Reshaping a minibinder against the urease accessory protein UreE

The target was UreE from Acidianus: MRVTKKDNEEGRSVDGIIDVGWECLDSGKCRVKVMEEVLFIDVKDLRDGDIVIAEDGRRFRVRLKEEEVISLPIRDELSFTLGYIIGNFHSRVMIKERKVYAMAVPTLMERLSEFNAQKVKTKFMPNIELPIPYSVVLDFGQR

The starting design was a minibinder of 65 residues: EEIFLTREDYPDFQGFYLGLKVYKEKGEDDEEVKEIIRDFLKNHPKVVEVLKQTPLWEEVEEILR

Backbone model:
Amino acid sequence: MRVTKKDNEEGRSVDGIIDVGWECLDSGKCRVKVMEEVLFIDVKDLRDGDIVIAEDGRRFRVRLKEEEVISLPIRDELSFTLGYIIGNFHSRVMIKERKVYAMAVPTLMERLSEFNAQKVKTKFMPNIELPIPYSVVLDFGQR
Amino acid sequence: EEIFLTREDYPDFQGFYLGLKVYKEKGEDDEEVKEIIRDFLKNHPKVVEVLKQTPLWEEVEEILR
Repeated sequence: MRVTKKDNEEGRSVDGIIDVGWECLDSGKCRVKVMEEVLFIDVKDLRDGDIVIAEDGRRFRVRLKEEEVISLPIRDELSFTLGYIIGNFHSRVMIKERKVYAMAVPTLMERLSEFNAQKVKTKFMPNIELPIPYSVVLDFGQR
Repeated sequence: EEIFLTREDYPDFQGFYLGLKVYKEKGEDDEEVKEIIRDFLKNHPKVVEVLKQTPLWEEVEEILR
């Protein structure tokens, strides 16, 4: 079952809730299993709380899952160094309310052990986009 | 006109960019951290060359004033 449209009118009733990971909202494309049914989402600019319409006319509310992530307080003298370490690992981050959140990858956890990192379960939506002058020069790795 | 980062330089650019964003989220000037940032830029001329080709360089200059 394909889901390709957002509902421009907010109705009070929906036929169900689709719990999605952050990657689904980031790309607008994902496959989700709901009550033994597989839904194929392909929606531009999909956000937490959006109502989407399936091909059969059913309305679903999209809900961002809570994920286990690393939460780190931003400390005075360590602020740049903290960001540098995380960014050097190519990790996606959410910066919010003087904290940095990143996915709980084991090697990153080890490097950040001295920064008072805490595992927390929260809605994680990366909100930092790297400005790339020309994307064509960064896309293939070593050649 | 085109700006190139090698595979070896890309992690340093990403690290710098995120480091800068985390520093700015703090919201307070910190001369010790600014010096760390200046030292980074001094030791990574390829990152500086790329930054100067983007609007980000003006932001860097403002932060380091």

The site centered on a target helix bearing the aromatic rings of Phe80 and Tyr84, beside a shallow patch left by Gly83 and Gly87. The binder's first helix laid Leu18 and Val22 over this patch, while its second helix helped cover target Phe80. Target Asn88 and His90 lined one edge, and acidic Asp76 another.

All structures and binding effects described here were computed rather than measured. Each step made several swaps in the working design, the best sequence up to that point, and only a predicted improvement was carried forward.

Relative to the starting design, Gln14Ile+Leu56Thr probably bound about the same. Binder residue 14 gave up a hydrogen bond to target His90 but stayed against Leu130 and reached Gly87, so nonpolar contact may have offset the loss. Binder Thr56 only grazed target Pro131. Neither swap was kept.

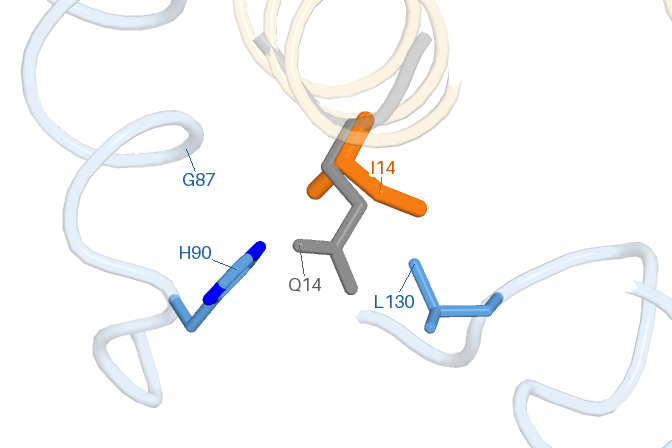
Gln14Ile is shown with the old side chain gray, the new one orange, and target Gly87, His90 and Leu130 blue. Each close-up shows one of several predicted models, with close polar atoms joined by dashes; only those that persist from model to model count as bonds in the text.

The binder bearing Pro11Tyr+Val22Glu was predicted to stick far worse than the working design, and could not be placed reliably on the target. Binder Pro11 had rested against target Asn88 and His90, and binder Val22 among target Ile74, Ser79, Gly83 and Val100. Burying a charge in that largely nonpolar pocket would be costly, although the bulky tyrosine may also have interfered.

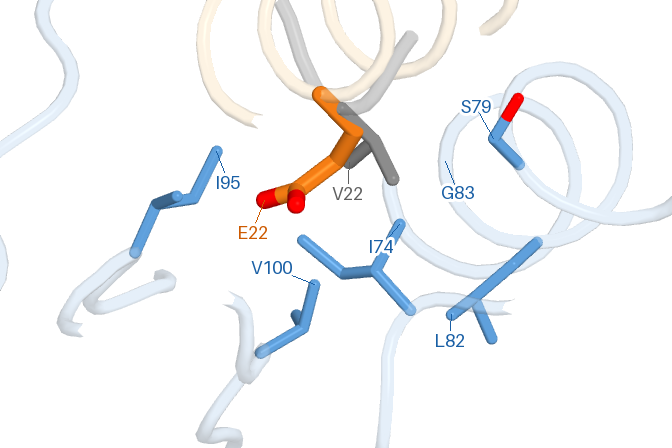
Val22Glu is laid onto the earlier design's pose, near target Ile74, Ser79, Gly83 and Val100.

The Leu18Ile+Lys26Leu+Ile36Tyr+Ile37Tyr variant was built next and was computed to be much the weaker binder. It too had no dependable position on the target. Binder Leu18 had covered the target's glycine patch, and binder Ile36 and Ile37 had met target Phe80. Altered branching or two added rings could have spoiled the fit, but no single swap could be blamed.

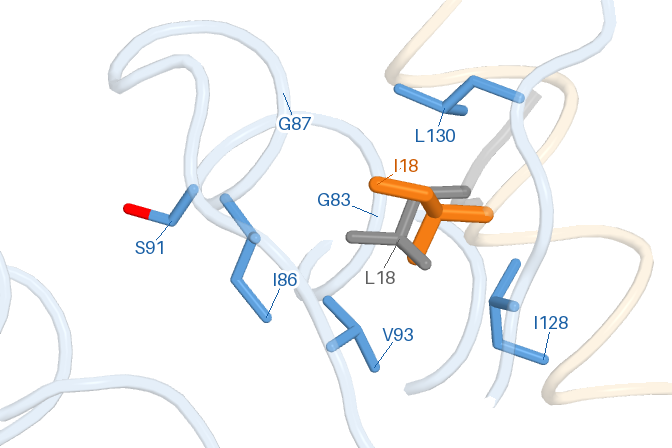
Leu18Ile is shown with target Gly83, Ile86, Gly87, Val93 and Ile128.

Pro11Ser+Lys26Ala was predicted to leave the binder better able to bind, and became the working design. Binder Ser11 preserved a backbone hydrogen bond to target Asn88 and added a bond to His90, which proline's side chain cannot make. Binder Ala26 retained the lysine's contacts with target Asp76 and Arg98. Elsewhere, binder Ile3 paired backbone to backbone with target Ser135 and Val137, as strands do in a sheet. The new bond or this pairing could have contributed.

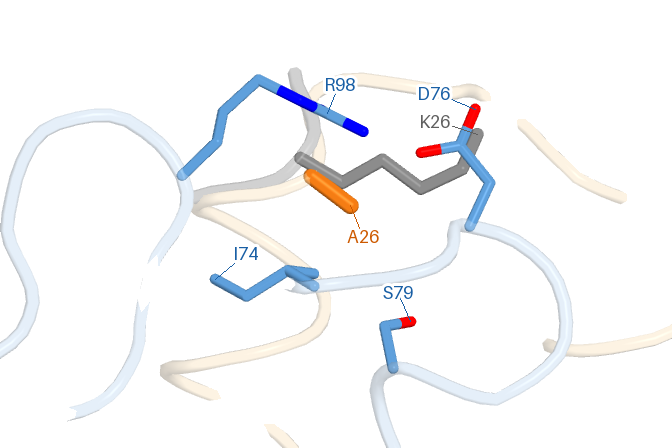
Lys26Ala is shown with target Ile74, Asp76, Ser79 and Arg98.

Arg7Gln+Tyr10Arg+Glu28Arg+Thr54Ile brought no real change in predicted binding and was set aside. In a binder loop, Arg28 turned a like-charge encounter with target Asp76 into a salt bridge. However, binder residue 7 left target Phe140, and residue 10 lost the ring that had nestled among target His90, Ile132, Leu138 and Phe140. Gains and losses may have cancelled.

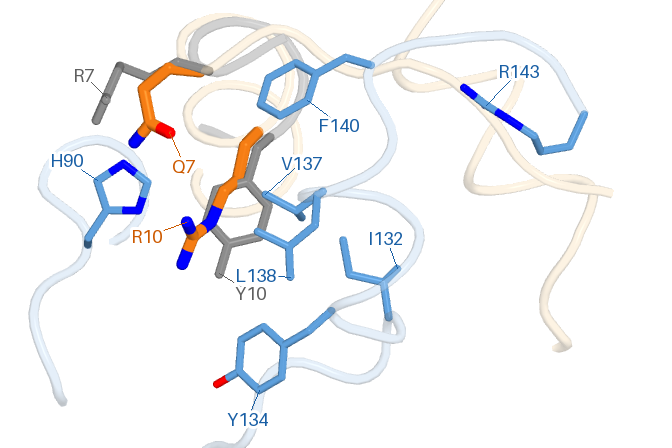
Tyr10Arg and Arg7Gln are shown with target His90, Ile132, Leu138, Phe140 and Arg143.

Relative to the working design, Glu2Arg+Gln14Met was expected to bind about the same. Binder residue 2 touched target Val137 with either charge. Binder Met14 replaced the hydrogen bond to target His90 with packing against His90 and Pro131, again suggesting that this position accepted nonpolar side chains.

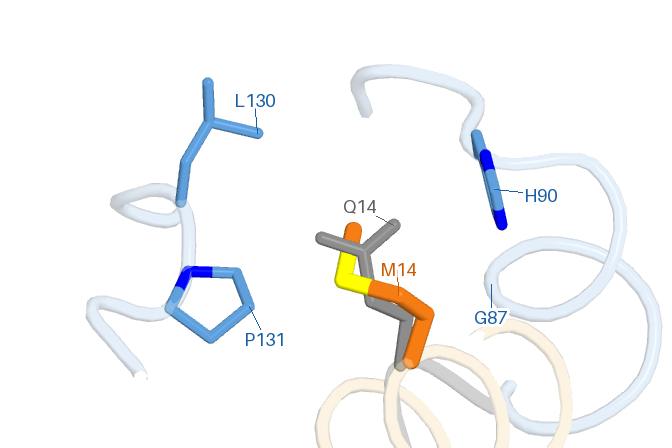
Gln14Met is shown with target Gly87, His90, Leu130 and Pro131.

The binder bearing Ile3Val+Ile37Phe was modelled as sticking far worse than the working design. Binder Val3 kept the strand pairing and Phe37 still met target Phe80. Binder Glu2 lost touch with target Val137, but the contacts did not explain so large a drop.

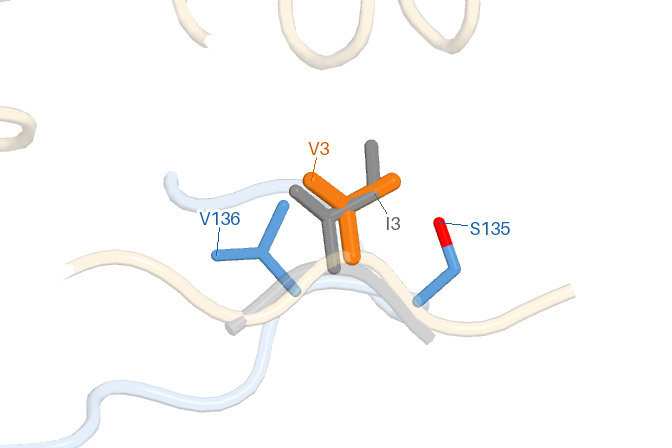
Ile3Val is shown with target Ser135 and Val136.

The Leu18Gln+Leu20Val+Glu28Val+Asp30Ser variant was predicted to be the stronger binder, and became the working design. Binder Gln18 touched less nonpolar surface than leucine had, but stayed against target Gly83 and Val93 and hydrogen-bonded to the backbone of target Ser91, as binder Gln14 now did too. Binder Val20 settled onto target Phe80. The loop swaps at 28 and 30 removed negative charges near target Asp76 and Glu77. Added hydrogen bonding, closer packing and reduced repulsion were all plausible contributors.

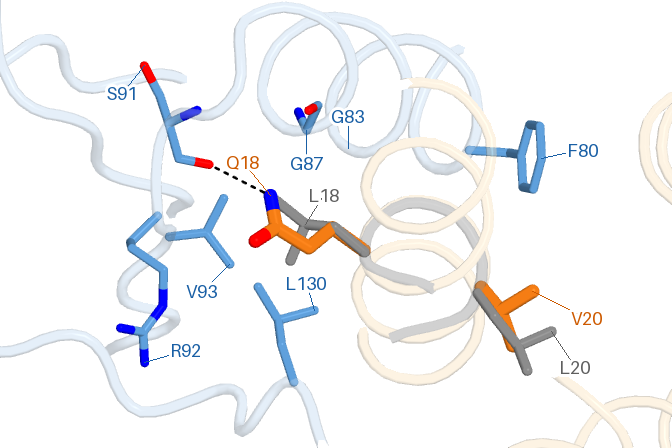
Leu18Gln and Leu20Val are shown with target Phe80, Gly83, Ser91 and Val93.

Ile3Leu+Phe4Val was expected to leave the binder about as able to bind. In the binder's strand, Leu3 remained paired with target Val137, though not Ser135, while the smaller Val4 only brushed target Val137. Strand pairing uses backbone atoms, which may explain the tolerance.

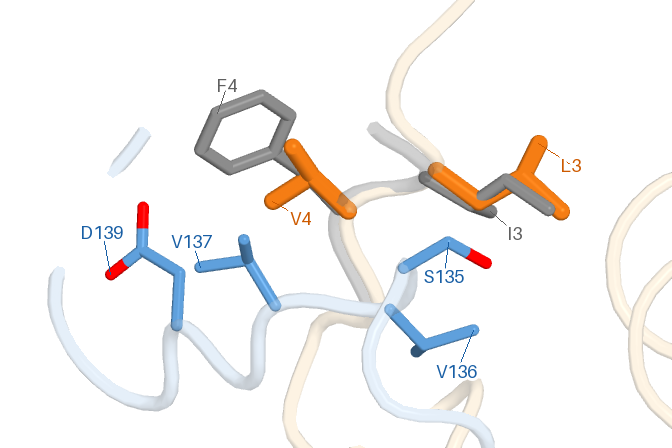
Ile3Leu and Phe4Val are shown with target Ser135, Val136, Val137 and Asp139.

Leu5Ser+Gly19Val gave a far worse predicted binder, with no trustworthy bound arrangement. Binder Leu5 had lain against target Val136 and Leu138, a nonpolar surface that serine would cover poorly. Binder Gly19 had faced the target helix around Phe80 and Gly83, where valine probably lacked room. Either swap might have sufficed.

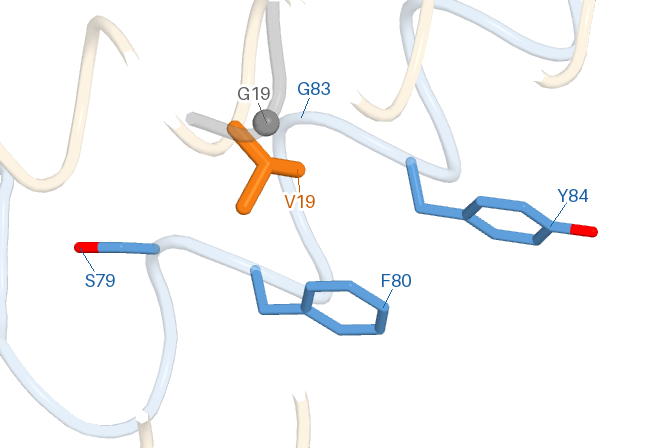
Gly19Val is shown with target Ser79, Phe80, Gly83 and Tyr84.

Relative to the working design, Glu2Asp+Phe13Glu was predicted to bind worse. Binder Asp2 still met target Val137, while Glu13 put a charge where a ring had skirted target Pro131 and Ile132. Binder Tyr10 and Gln53 also lost contact with target Ile132 and Pro133, respectively, suggesting a looser fit along this nonpolar loop.

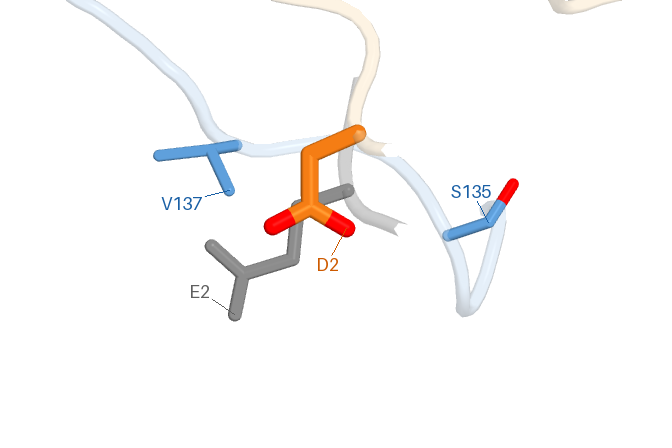
Glu2Asp is shown with target Ser135 and Val137.

The binder bearing Phe4Leu+Val20Ser was computed to stick about as well as the working design. Binder Leu4 lay against target Val137 and Asp139, whereas binder Ser20 scarcely reached target Phe80. Close packing at position 20 therefore seemed dispensable, perhaps because other binder residues surrounded that ring.

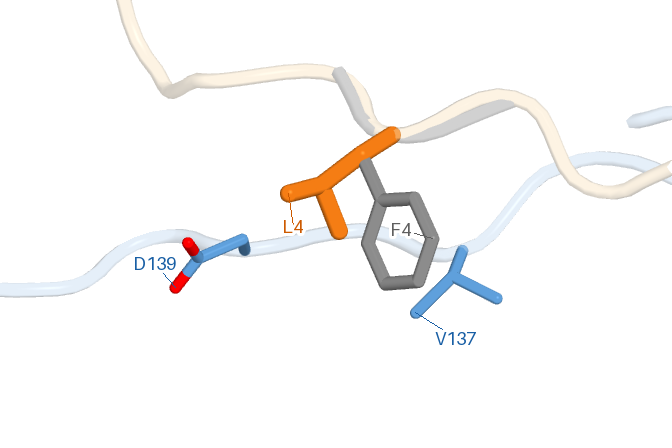
Phe4Leu is shown with target Val137 and Asp139.

The Ser11Ala+Val22Tyr variant was predicted to be by far the weaker binder. Binder Ala11 lacked the hydroxyl that had bonded to target His90. Binder Tyr22 reached further than valine, touching target Leu82 and Val100 and bonding to the Pro73 backbone, but binder Gln18 came away from target Gly83. The ring may have wedged the helices apart despite its added contacts.

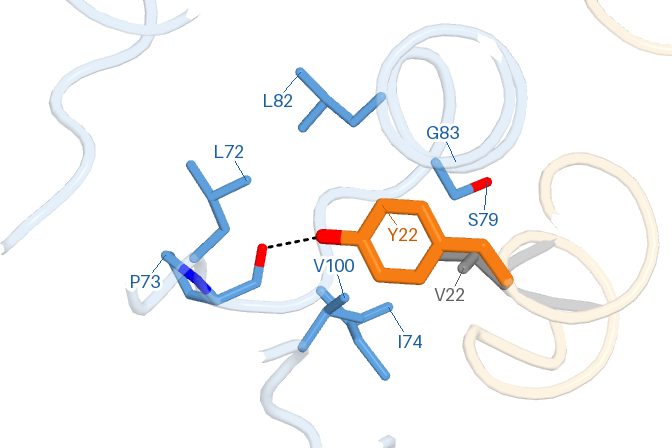
Val22Tyr is shown with target Pro73, Ile74, Leu82, Gly83 and Val100.

Phe4Arg+Arg7Glu+Gly15Ala+Glu59Asp was expected to leave the binder roughly as able to bind. Binder Arg4 formed a salt bridge with target Asp139, and binder Ala15 met target Tyr84, Gly87 and Asn88. Possibly offsetting these gains, binder Ser11 lost its hold on target Asn88 and His90. Binder residue 7 stayed on target Phe140, and residue 59 remained outside the interface.

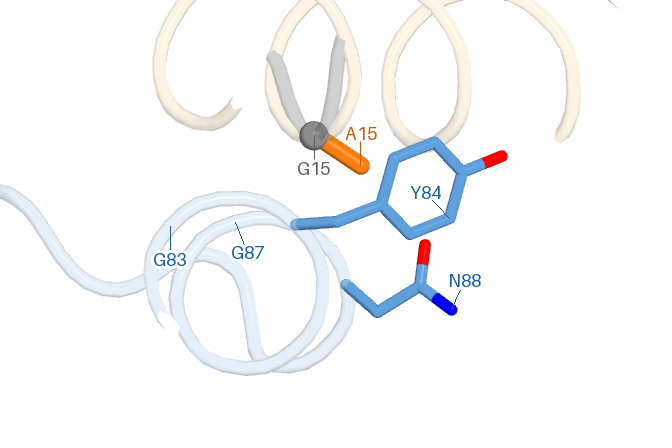
Gly15Ala is shown with target Gly83, Tyr84, Gly87 and Asn88.

Arg7His+Asp12Asn made no appreciable difference to predicted binding. Binder Asn12 preserved the hydrogen bond to target Tyr84, which apparently needed no charge. Binder His7 stayed against target Phe140 and added a hydrogen bond to His90, without evident net benefit.

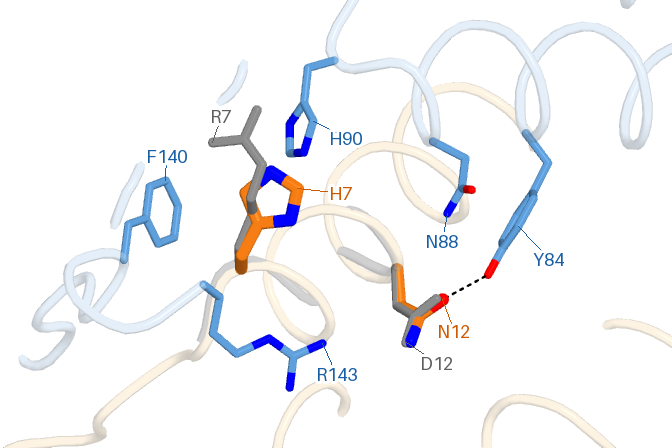
Arg7His and Asp12Asn are shown with target Tyr84, His90 and Phe140.

Relative to the working design, Asp12Glu+Phe13Pro was computed to bind worse. Binder residue 12 exchanged its bond to target Tyr84 for a backbone bond to Asn88, and Pro13 in the binder made no lasting contact. Much of the strand pairing by binder Ile3 and Leu5 disappeared. Proline cannot donate a helical hydrogen bond, so it may have distorted the first helix and shifted the preceding strand.

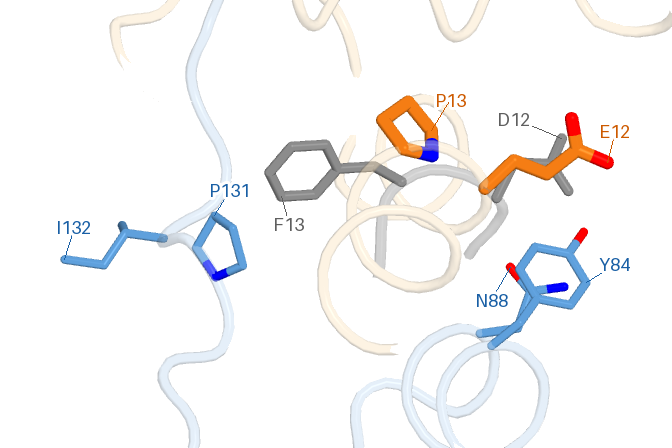
Asp12Glu and Phe13Pro are shown with target Tyr84, Asn88, Pro131 and Ile132.

The binder bearing Ile3Glu+Ser11Val+Val20Ile+Ala26Val was predicted to stick far worse than the working design. Binder Glu3 left the target strand, binder Leu5 lost contacts with target Val137 and Leu138, and binder Val11 made no hydrogen bond to target Asn88 or His90. These losses probably outweighed the packing of binder Ile20 on target Phe80 and binder Val26 on target Ile74 and Ser79.

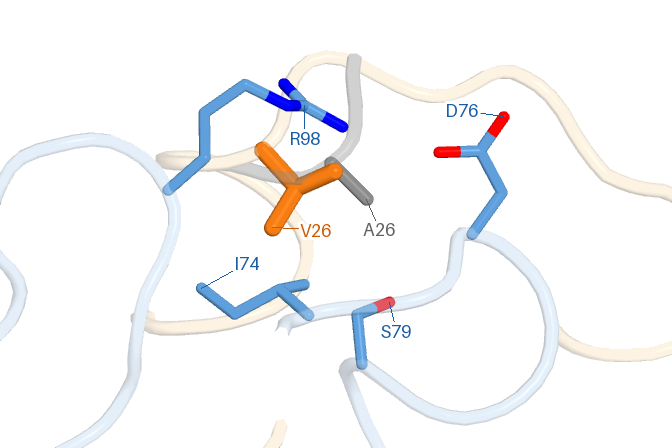
Ala26Val is shown with target Ile74, Asp76, Ser79 and Arg98.

The best design overall carried Pro11Ser+Leu18Gln+Leu20Val+Lys26Ala+Glu28Val+Asp30Ser. It was predicted to bind far better than the start, with a confidently modelled interface.

Its sequence was: EEIFLTREDYSDFQGFYQGVKVYKEAGVDSEEVKEIIRDFLKNHPKVVEVLKQTPLWEEVEEILR

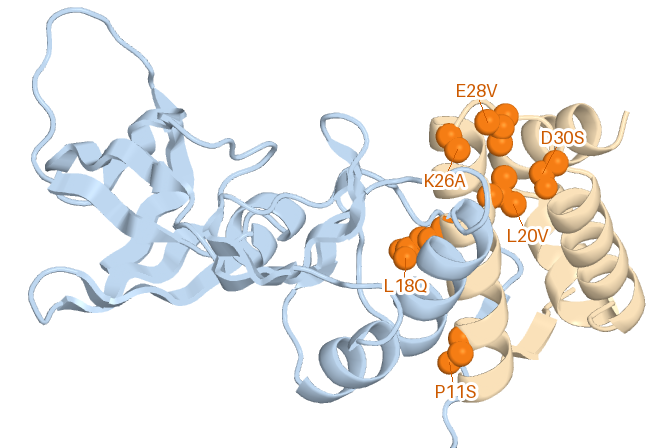
The final complex is shown with the target pale blue, the binder pale orange, and side chains that differ from the start as orange spheres.

Taken together, the predictions favored a binder helix fitted closely over target Gly83 and Gly87, with glycine at binder position 19, glycine or alanine at 15, and a compact nonpolar residue at 22. Binder Phe16, Tyr23, Ile36, Ile37 and Phe40 supplied hydrophobic cover for target Phe80 and Tyr84, while binder Tyr10 and Tyr17 laid rings against the target's loops. Polar side chains at binder positions 11, 12 and 18 offered hydrogen bonds to target His90, Tyr84 and the Ser91 backbone, respectively. The predictions also favored pairing binder residues 3 to 5 with the target strand around Val137, with leucine at 5, and uncharged residues at 28 and 30 near target Asp76.

Binder positions 4, 7 and 14 accepted varied chemistry. The predictions disfavored variants with charge or bulk at 22, aromatic rings at 37, valine at 19, glutamate or proline at 13, or much of the strand pairing lost. Because every step combined swaps, these preferences for individual positions remained inferences.